Mutating an antibody Fv against ferrous iron transport protein A

The target is bacterial ferrous iron transport protein A: MGGPKTIALSSLSAGQRGVVRELQGGHRFISRLAVLGFTPGAEVLMVRNPGRGPLIVQVRDTRIALGQGEARRIFVSPSADGNRE

The starting antibody Fv is: VH: DVQLQESGPSLVKPSQTLSLTCSVTGDSIRYYFWSWIRKFPGNRLEYMGFVNYLGGTIYNPSLKSRISITRDTSKNQYYLDLNSVTTEDTATYYCANGALSYWGQGTLVTVSA VL: DIVLTQSPATLSVTPGNSVSLSCRASQSVWDLLHWYQQKSHESPRLLIKYTSERISGIPSRFSGSGSGTDFTLSINSVETEDFGMYFCQQGFQLPYTFGGGTKLEIK

In silico complex, binder last:
């Protein structure tokens, strides 16, 4: 397997980072997430992930609330650089 | 240390377009999300919308047909246009970052004949 | 839109006493509830994010609590510089919305 591993955004724990690789969903879903900054290549930081209910992801300087179902459709390559608050 | 400053006319006539500028110093606007908020007489705050780092926008549905938020990264400024104003658009207008943690000082715009 | 109802509308307090300000949401906003202070002729100042996380530089006499639909901002031993307006804001659903505010004034 030669490509980078991807996992659902919903699998990141608080403090972990990733790079968006793919979104799976319909036109409305993909368009809405793109305006919020979730496009392939975007760097993200998981701020809060309680495992149930909304999670909070930082894209640049802005924190975006997502449902668990939405975050399961956003696929990221995890990053080892997760020490920031 | 990011700083924001609103500018534009303080008086606008009904039916005209209210146009404001937010000048940002301390960092490039191309990298972040940028918001507009207004405060009506009587202390009611309304989130108006944002422009993201890719130029995409989201607007409060109550303003959707009248509002435009744009930016000029070469001037490090972003803008609010609100069309077809009425006296009910009289408010103090604030620019702010996406996290709403840095705010400009606010500018009062009065809509009056 | 999610409606945030703040109470009381006005709260008169003698400096040195403690107060609690209430914010109630029309539906659950989980912990995505933030508090701002606004003094006369100033812009809003973020005090507490995500219900209970105090912003750097904000005095420890400010604290937040709650979850879901019911939230409280507590000010322990109010100082004269604390008088002004206080707003809650939900960051759960666009458009973001603010409460109507609580005015904290000297008794």

Every structure and binding outcome here comes from computation, and none has been measured.

The first mutant combines H:Y31D and H:F50Y (H: and L: mark the antibody's heavy and light chains, each numbered sequentially, and target residues have no prefix). In the starting design, our first reference, H:Y31 in CDR-H1 rests against R60, and H:F50 in CDR-H2 grazes V35 and L36. With both mutations in place, predicted binding falls sharply. No reliable bound structure emerges, so there are no new contacts to inspect. Losing a ring beside R60 or adding a hydroxyl near nonpolar side chains could be responsible, but the two cannot be separated.

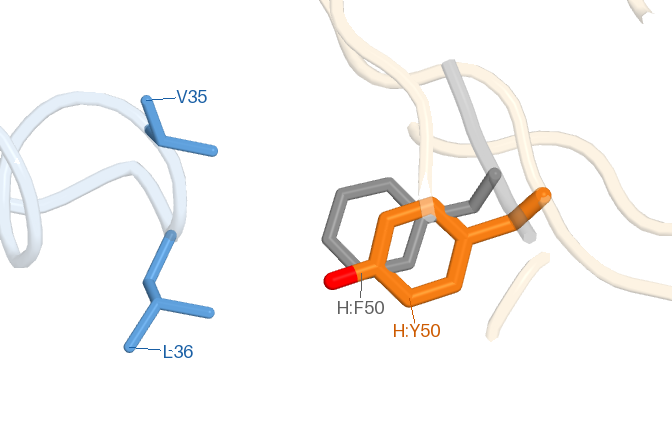
H:F50Y beside target V35 and L36, with the old side chain in gray, the new one in orange and target residues in blue. Only one of the repeated predictions is pictured each time, with dashes for its possible hydrogen bonds; the description keeps to bonds found in a majority of the models.

Next come H:G98R in CDR-H3 and L:L94Y in CDR-L3. The glycine only brushes D61 and T62, and the leucine hardly reaches L36. The predicted affinity of this mutant comes out far ahead of the reference. H:R98 forms a salt bridge with D61, lies against D61 and T62, and hydrogen bonds to the backbone of L36 and V59, while L:Y94 packs against L36. Both larger side chains probably fill underused space, though neither can take sole credit. Both are carried forward in the new reference.

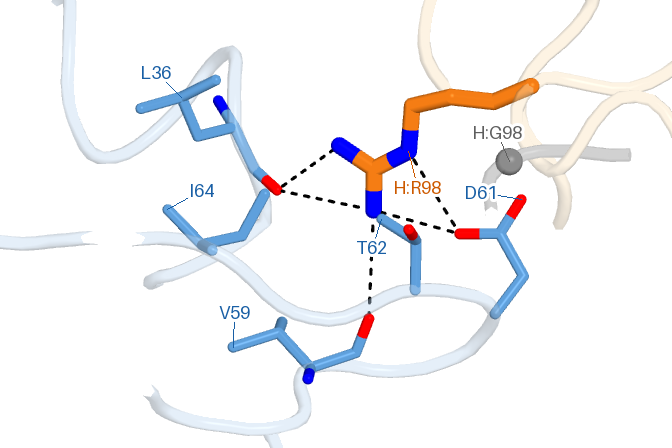
H:G98R with target L36, V59, D61 and T62.

H:A99K changes the neighboring CDR-H3 residue, which touches D61 and makes a backbone hydrogen bond with it. Swap in lysine and the Fv ends up a weaker predicted binder. H:K99 gains a salt bridge with D61, but the backbone bond disappears, as do those from H:Y31 to R60 and from H:N52 to A34. Although other contacts form, the long side chain may disturb the fit for a charge that H:R98 already pairs with. Alanine stays.

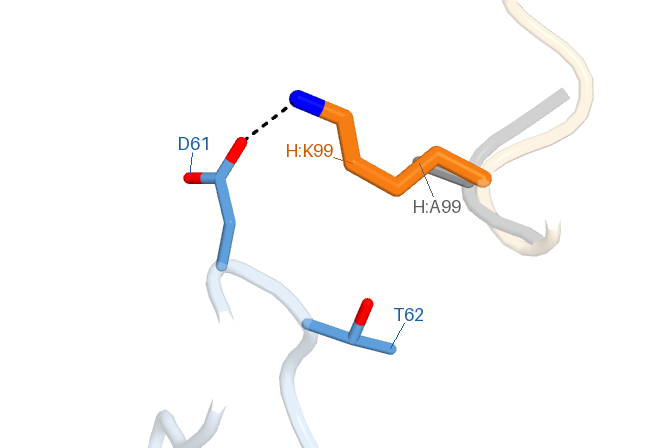
H:A99K with target D61 and T62.

L:Y50V alters a CDR-L2 tyrosine that lies against R63 and hydrogen bonds to both T62 and the R63 backbone. With valine in place, predicted binding drops steeply, and the complex cannot be modelled with confidence. Valine is short and has no hydroxyl, so it presumably can neither cover the arginine nor replace the hydrogen bonds. The tyrosine is kept.

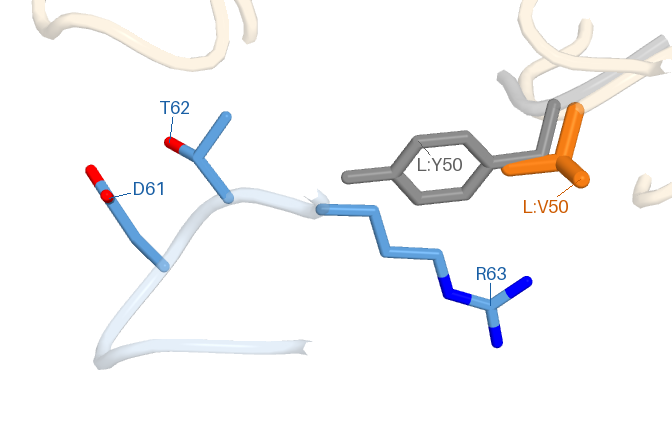
L:Y50V with target D61, T62 and R63.

Also in CDR-L2, L:E53W replaces a glutamate that forms a salt bridge with R63. The computed affinity comes out far behind the reference. The tryptophan finds no stable contact with the target, and L:Y50 loses its hydrogen bond to T62. The likely cost is the missing negative charge beside R63, so the glutamate remains.

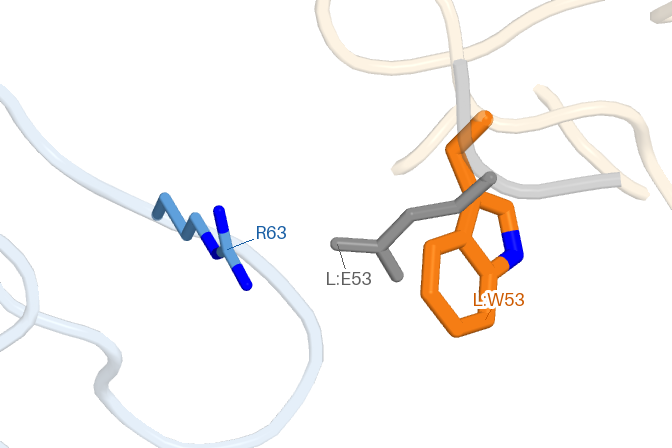
L:E53W beside target R63.

L:L32G removes a CDR-L1 side chain that sits against I56 and R63. Swap in glycine and the Fv is predicted to be a much weaker binder, with no dependable binding pose. Glycine probably leaves a gap over the target's strands and may also loosen the antibody loop. The reference is unchanged.

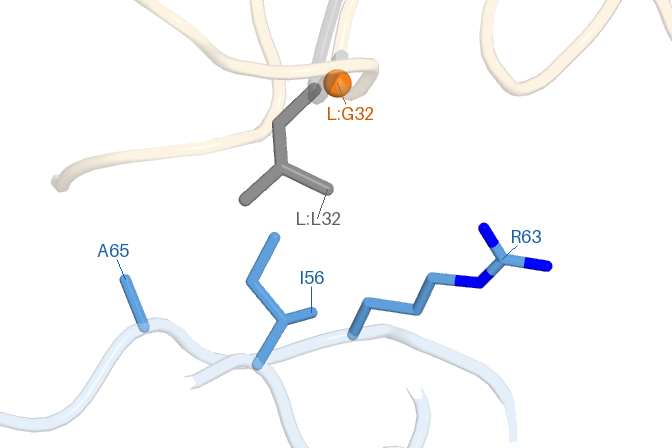
L:L32G with target I56, R63 and A65.

H:R98K and L:Y50W are tried together. The arginine engages D61, T62 and the backbone of L36 and V59, while the tyrosine holds T62 and R63. With this pair in place, predicted binding falls a long way, and the Fv's position becomes uncertain. Both swaps look conservative, but lysine lacks arginine's broad array of hydrogen bond donors, and tryptophan is bulkier than tyrosine and has no hydroxyl. Either could be the cause, and neither is kept.

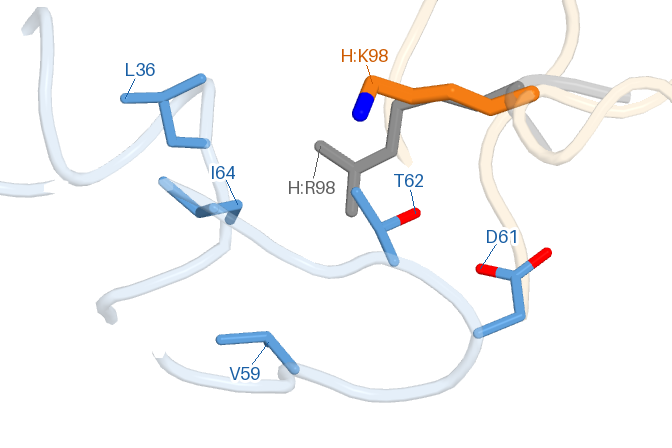
H:R98K with target L36, V59, D61 and T62.

L:F92V shortens a CDR-L3 residue whose ring covers P54 and A65. Set against the reference, the predicted affinity comes out behind. Valine loses P54 and only skims A65, suggesting that nonpolar character is not enough here without the reach to span both. Phenylalanine stays.

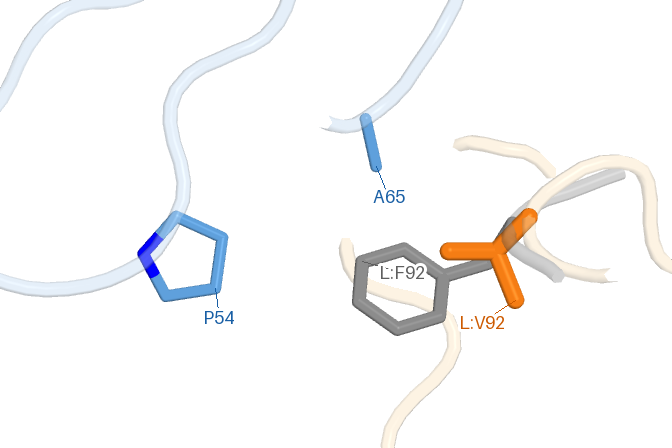
L:F92V with target P54 and A65.

H:F33K changes a CDR-H1 ring that nestles against L36, G37 and R60. Swap in lysine and the Fv ends up a far weaker binder in the prediction, which yields no trustworthy complex. A positive charge is probably unwelcome between a leucine and an arginine, and the ring's packing is lost too. The mutation is dropped.

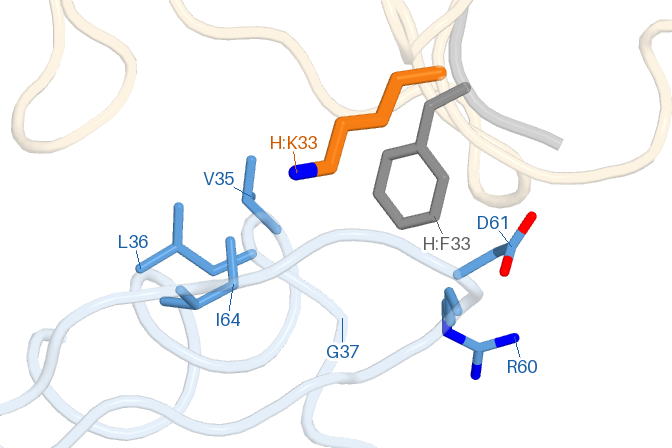
H:F33K with target L36, G37 and R60.

The next mutant pairs H:F33P, at that same ring, with H:G56A in CDR-H2, where glycine makes only glancing contact with V35. With these in place, predicted binding falls. H:A56 now packs against V35, but H:P33 touches D61 instead of the ring's three partners, and L:Y50 loses its bond to T62. Lost aromatic packing would fit both substitutions at H:F33, although the alanine's own effect is unknown. The reference stands.

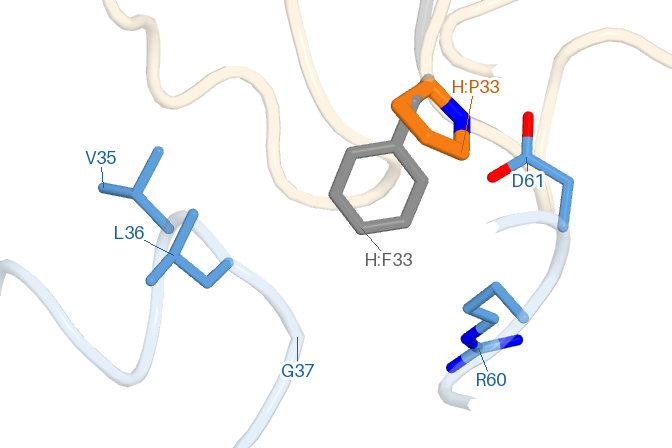
H:F33P with target L36, G37, R60 and D61.

L:W30Y exchanges one aromatic residue for another in CDR-L1, where tryptophan lies across R48, P54 and I56. The predicted affinity comes out ahead of the reference. Tyrosine keeps R48 and P54 but gives up I56, and the adjacent L:D31 gains a salt bridge with R63. The smaller ring may let the loop settle more favorably, though the contacts alone do not establish this. L:W30Y joins the reference.

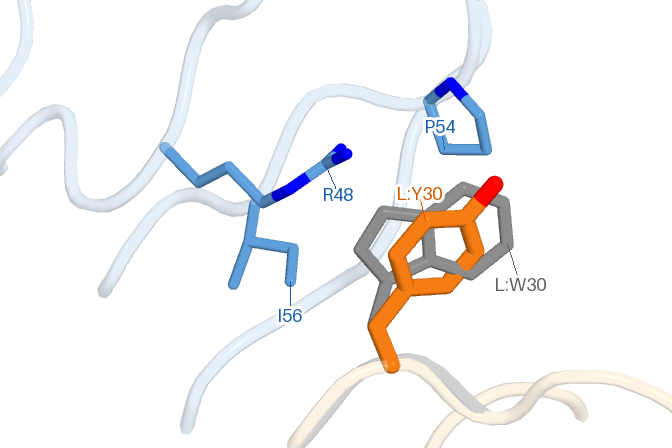
L:W30Y with target R48, P54 and I56.

H:Y53D replaces a CDR-H2 tyrosine that leans on G37 and R60 and hydrogen bonds to T39 and the G37 backbone. Swap in aspartate and the Fv becomes a stronger predicted binder. Those contacts give way to a salt bridge with R60, and H:R98 picks up a hydrogen bond to T62. Pairing the charge of this loop arginine seems to be worth more than the ring's several contacts. This mutant becomes the reference.

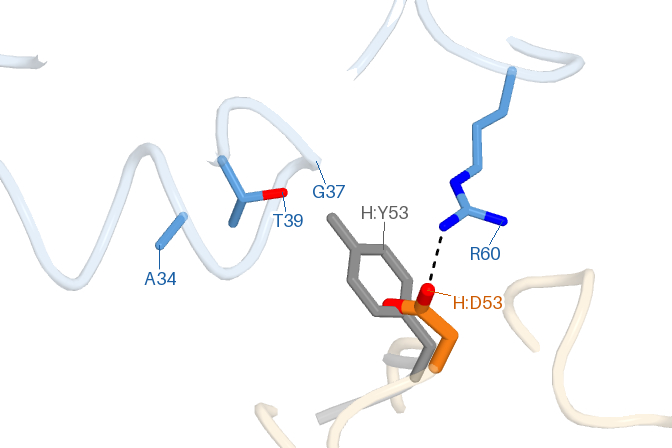
H:Y53D with target G37, T39 and R60.

H:D53W and L:Y50A then change that R60 partner along with the tyrosine that covers R63 and bonds to its backbone. With both in place, predicted binding falls heavily, and no convincing pose is found. Each arginine loses a partner. Since valine at L:Y50 was very costly by itself, the alanine might account for the whole drop, leaving the tryptophan's effect unclear. Neither is adopted.

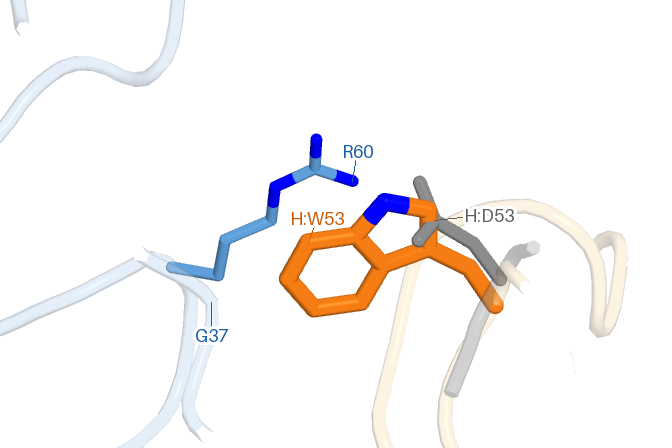
H:D53W with target G37 and R60.

L:Y96L alters a CDR-L3 tyrosine that only just reaches T62. The computed affinity comes out about even with the reference. Leucine makes no lasting target contact, while H:R98 trades its hydrogen bond to T62 for a salt bridge with D61. The tyrosine apparently contributes little directly, but with nothing gained, it stays.

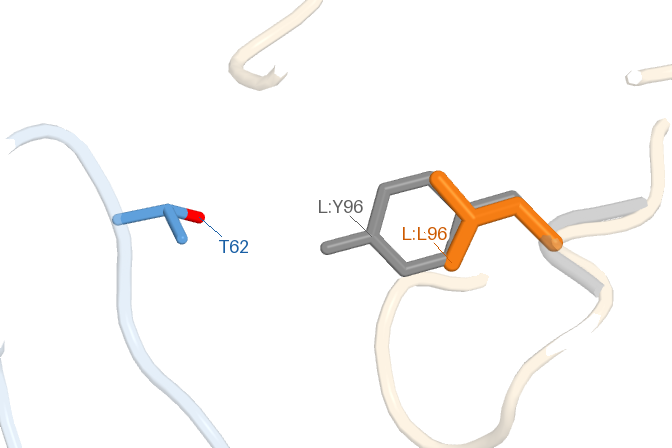
L:Y96L beside target T62.

H:D53P changes the aspartate paired with R60, this time alone. Swap in proline and the Fv ends up a weaker predicted binder. Proline scarcely meets R60, and H:R98 again shifts from bonding with T62 to pairing with D61. Together with aspartate's advantage over tyrosine, this suggests that negative charge matters here, though proline may also strain the loop. Aspartate is retained.

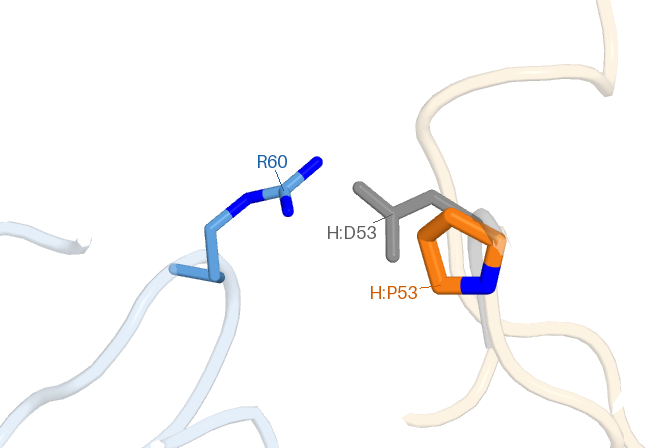
H:D53P beside target R60.

The best design overall carries H:Y53D, H:G98R, L:W30Y and L:L94Y. It has a confidently modelled interface and is predicted to bind far better than the starting Fv.

Its sequence is: VH: DVQLQESGPSLVKPSQTLSLTCSVTGDSIRYYFWSWIRKFPGNRLEYMGFVNDLGGTIYNPSLKSRISITRDTSKNQYYLDLNSVTTEDTATYYCANRALSYWGQGTLVTVSA VL: DIVLTQSPATLSVTPGNSVSLSCRASQSVYDLLHWYQQKSHESPRLLIKYTSERISGIPSRFSGSGSGTDFTLSINSVETEDFGMYFCQQGFQYPYTFGGGTKLEIK

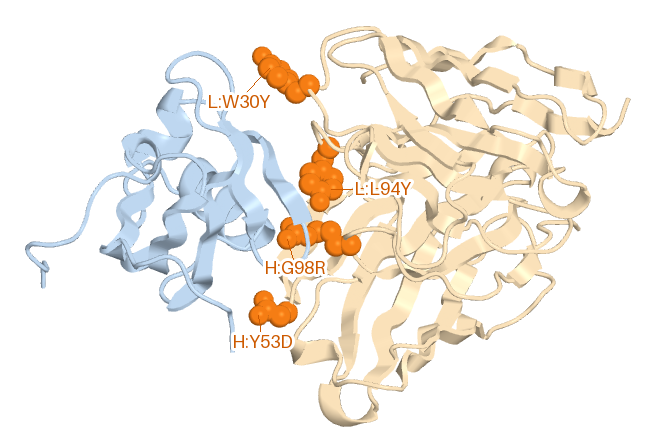
The whole final complex, with the target in pale blue, the binder in pale orange and side chains that differ from the start as orange spheres.

For this target, the predictions favor matched charges along the stretch from R60 to R63. They prefer aspartate at H:53 for R60, and glutamate at L:53 with tyrosine at L:50 for R63. Between those sites, the best design has arginine at H:98, bonding to T62 and the L36 backbone, and a small alanine at H:99 against D61. That arginine's benefit is seen only together with L:Y94.

The nonpolar patches favor side chains that cover them. H:F33 and L:Y94 meet L36, while H:F50 and H:I58 cover V35 and L36, and H:N52 bonds to the backbone of that helix. On the light chain side, the predictions prefer leucine at L:32 over I56, phenylalanine at L:92 across P54 and A65, and tyrosine rather than tryptophan at L:30. They disfavor shrinking L:L32, L:Y50 or L:F92, removing the acids that face R60 and R63, and placing lysine at H:33 or H:99, even where it adds a salt bridge.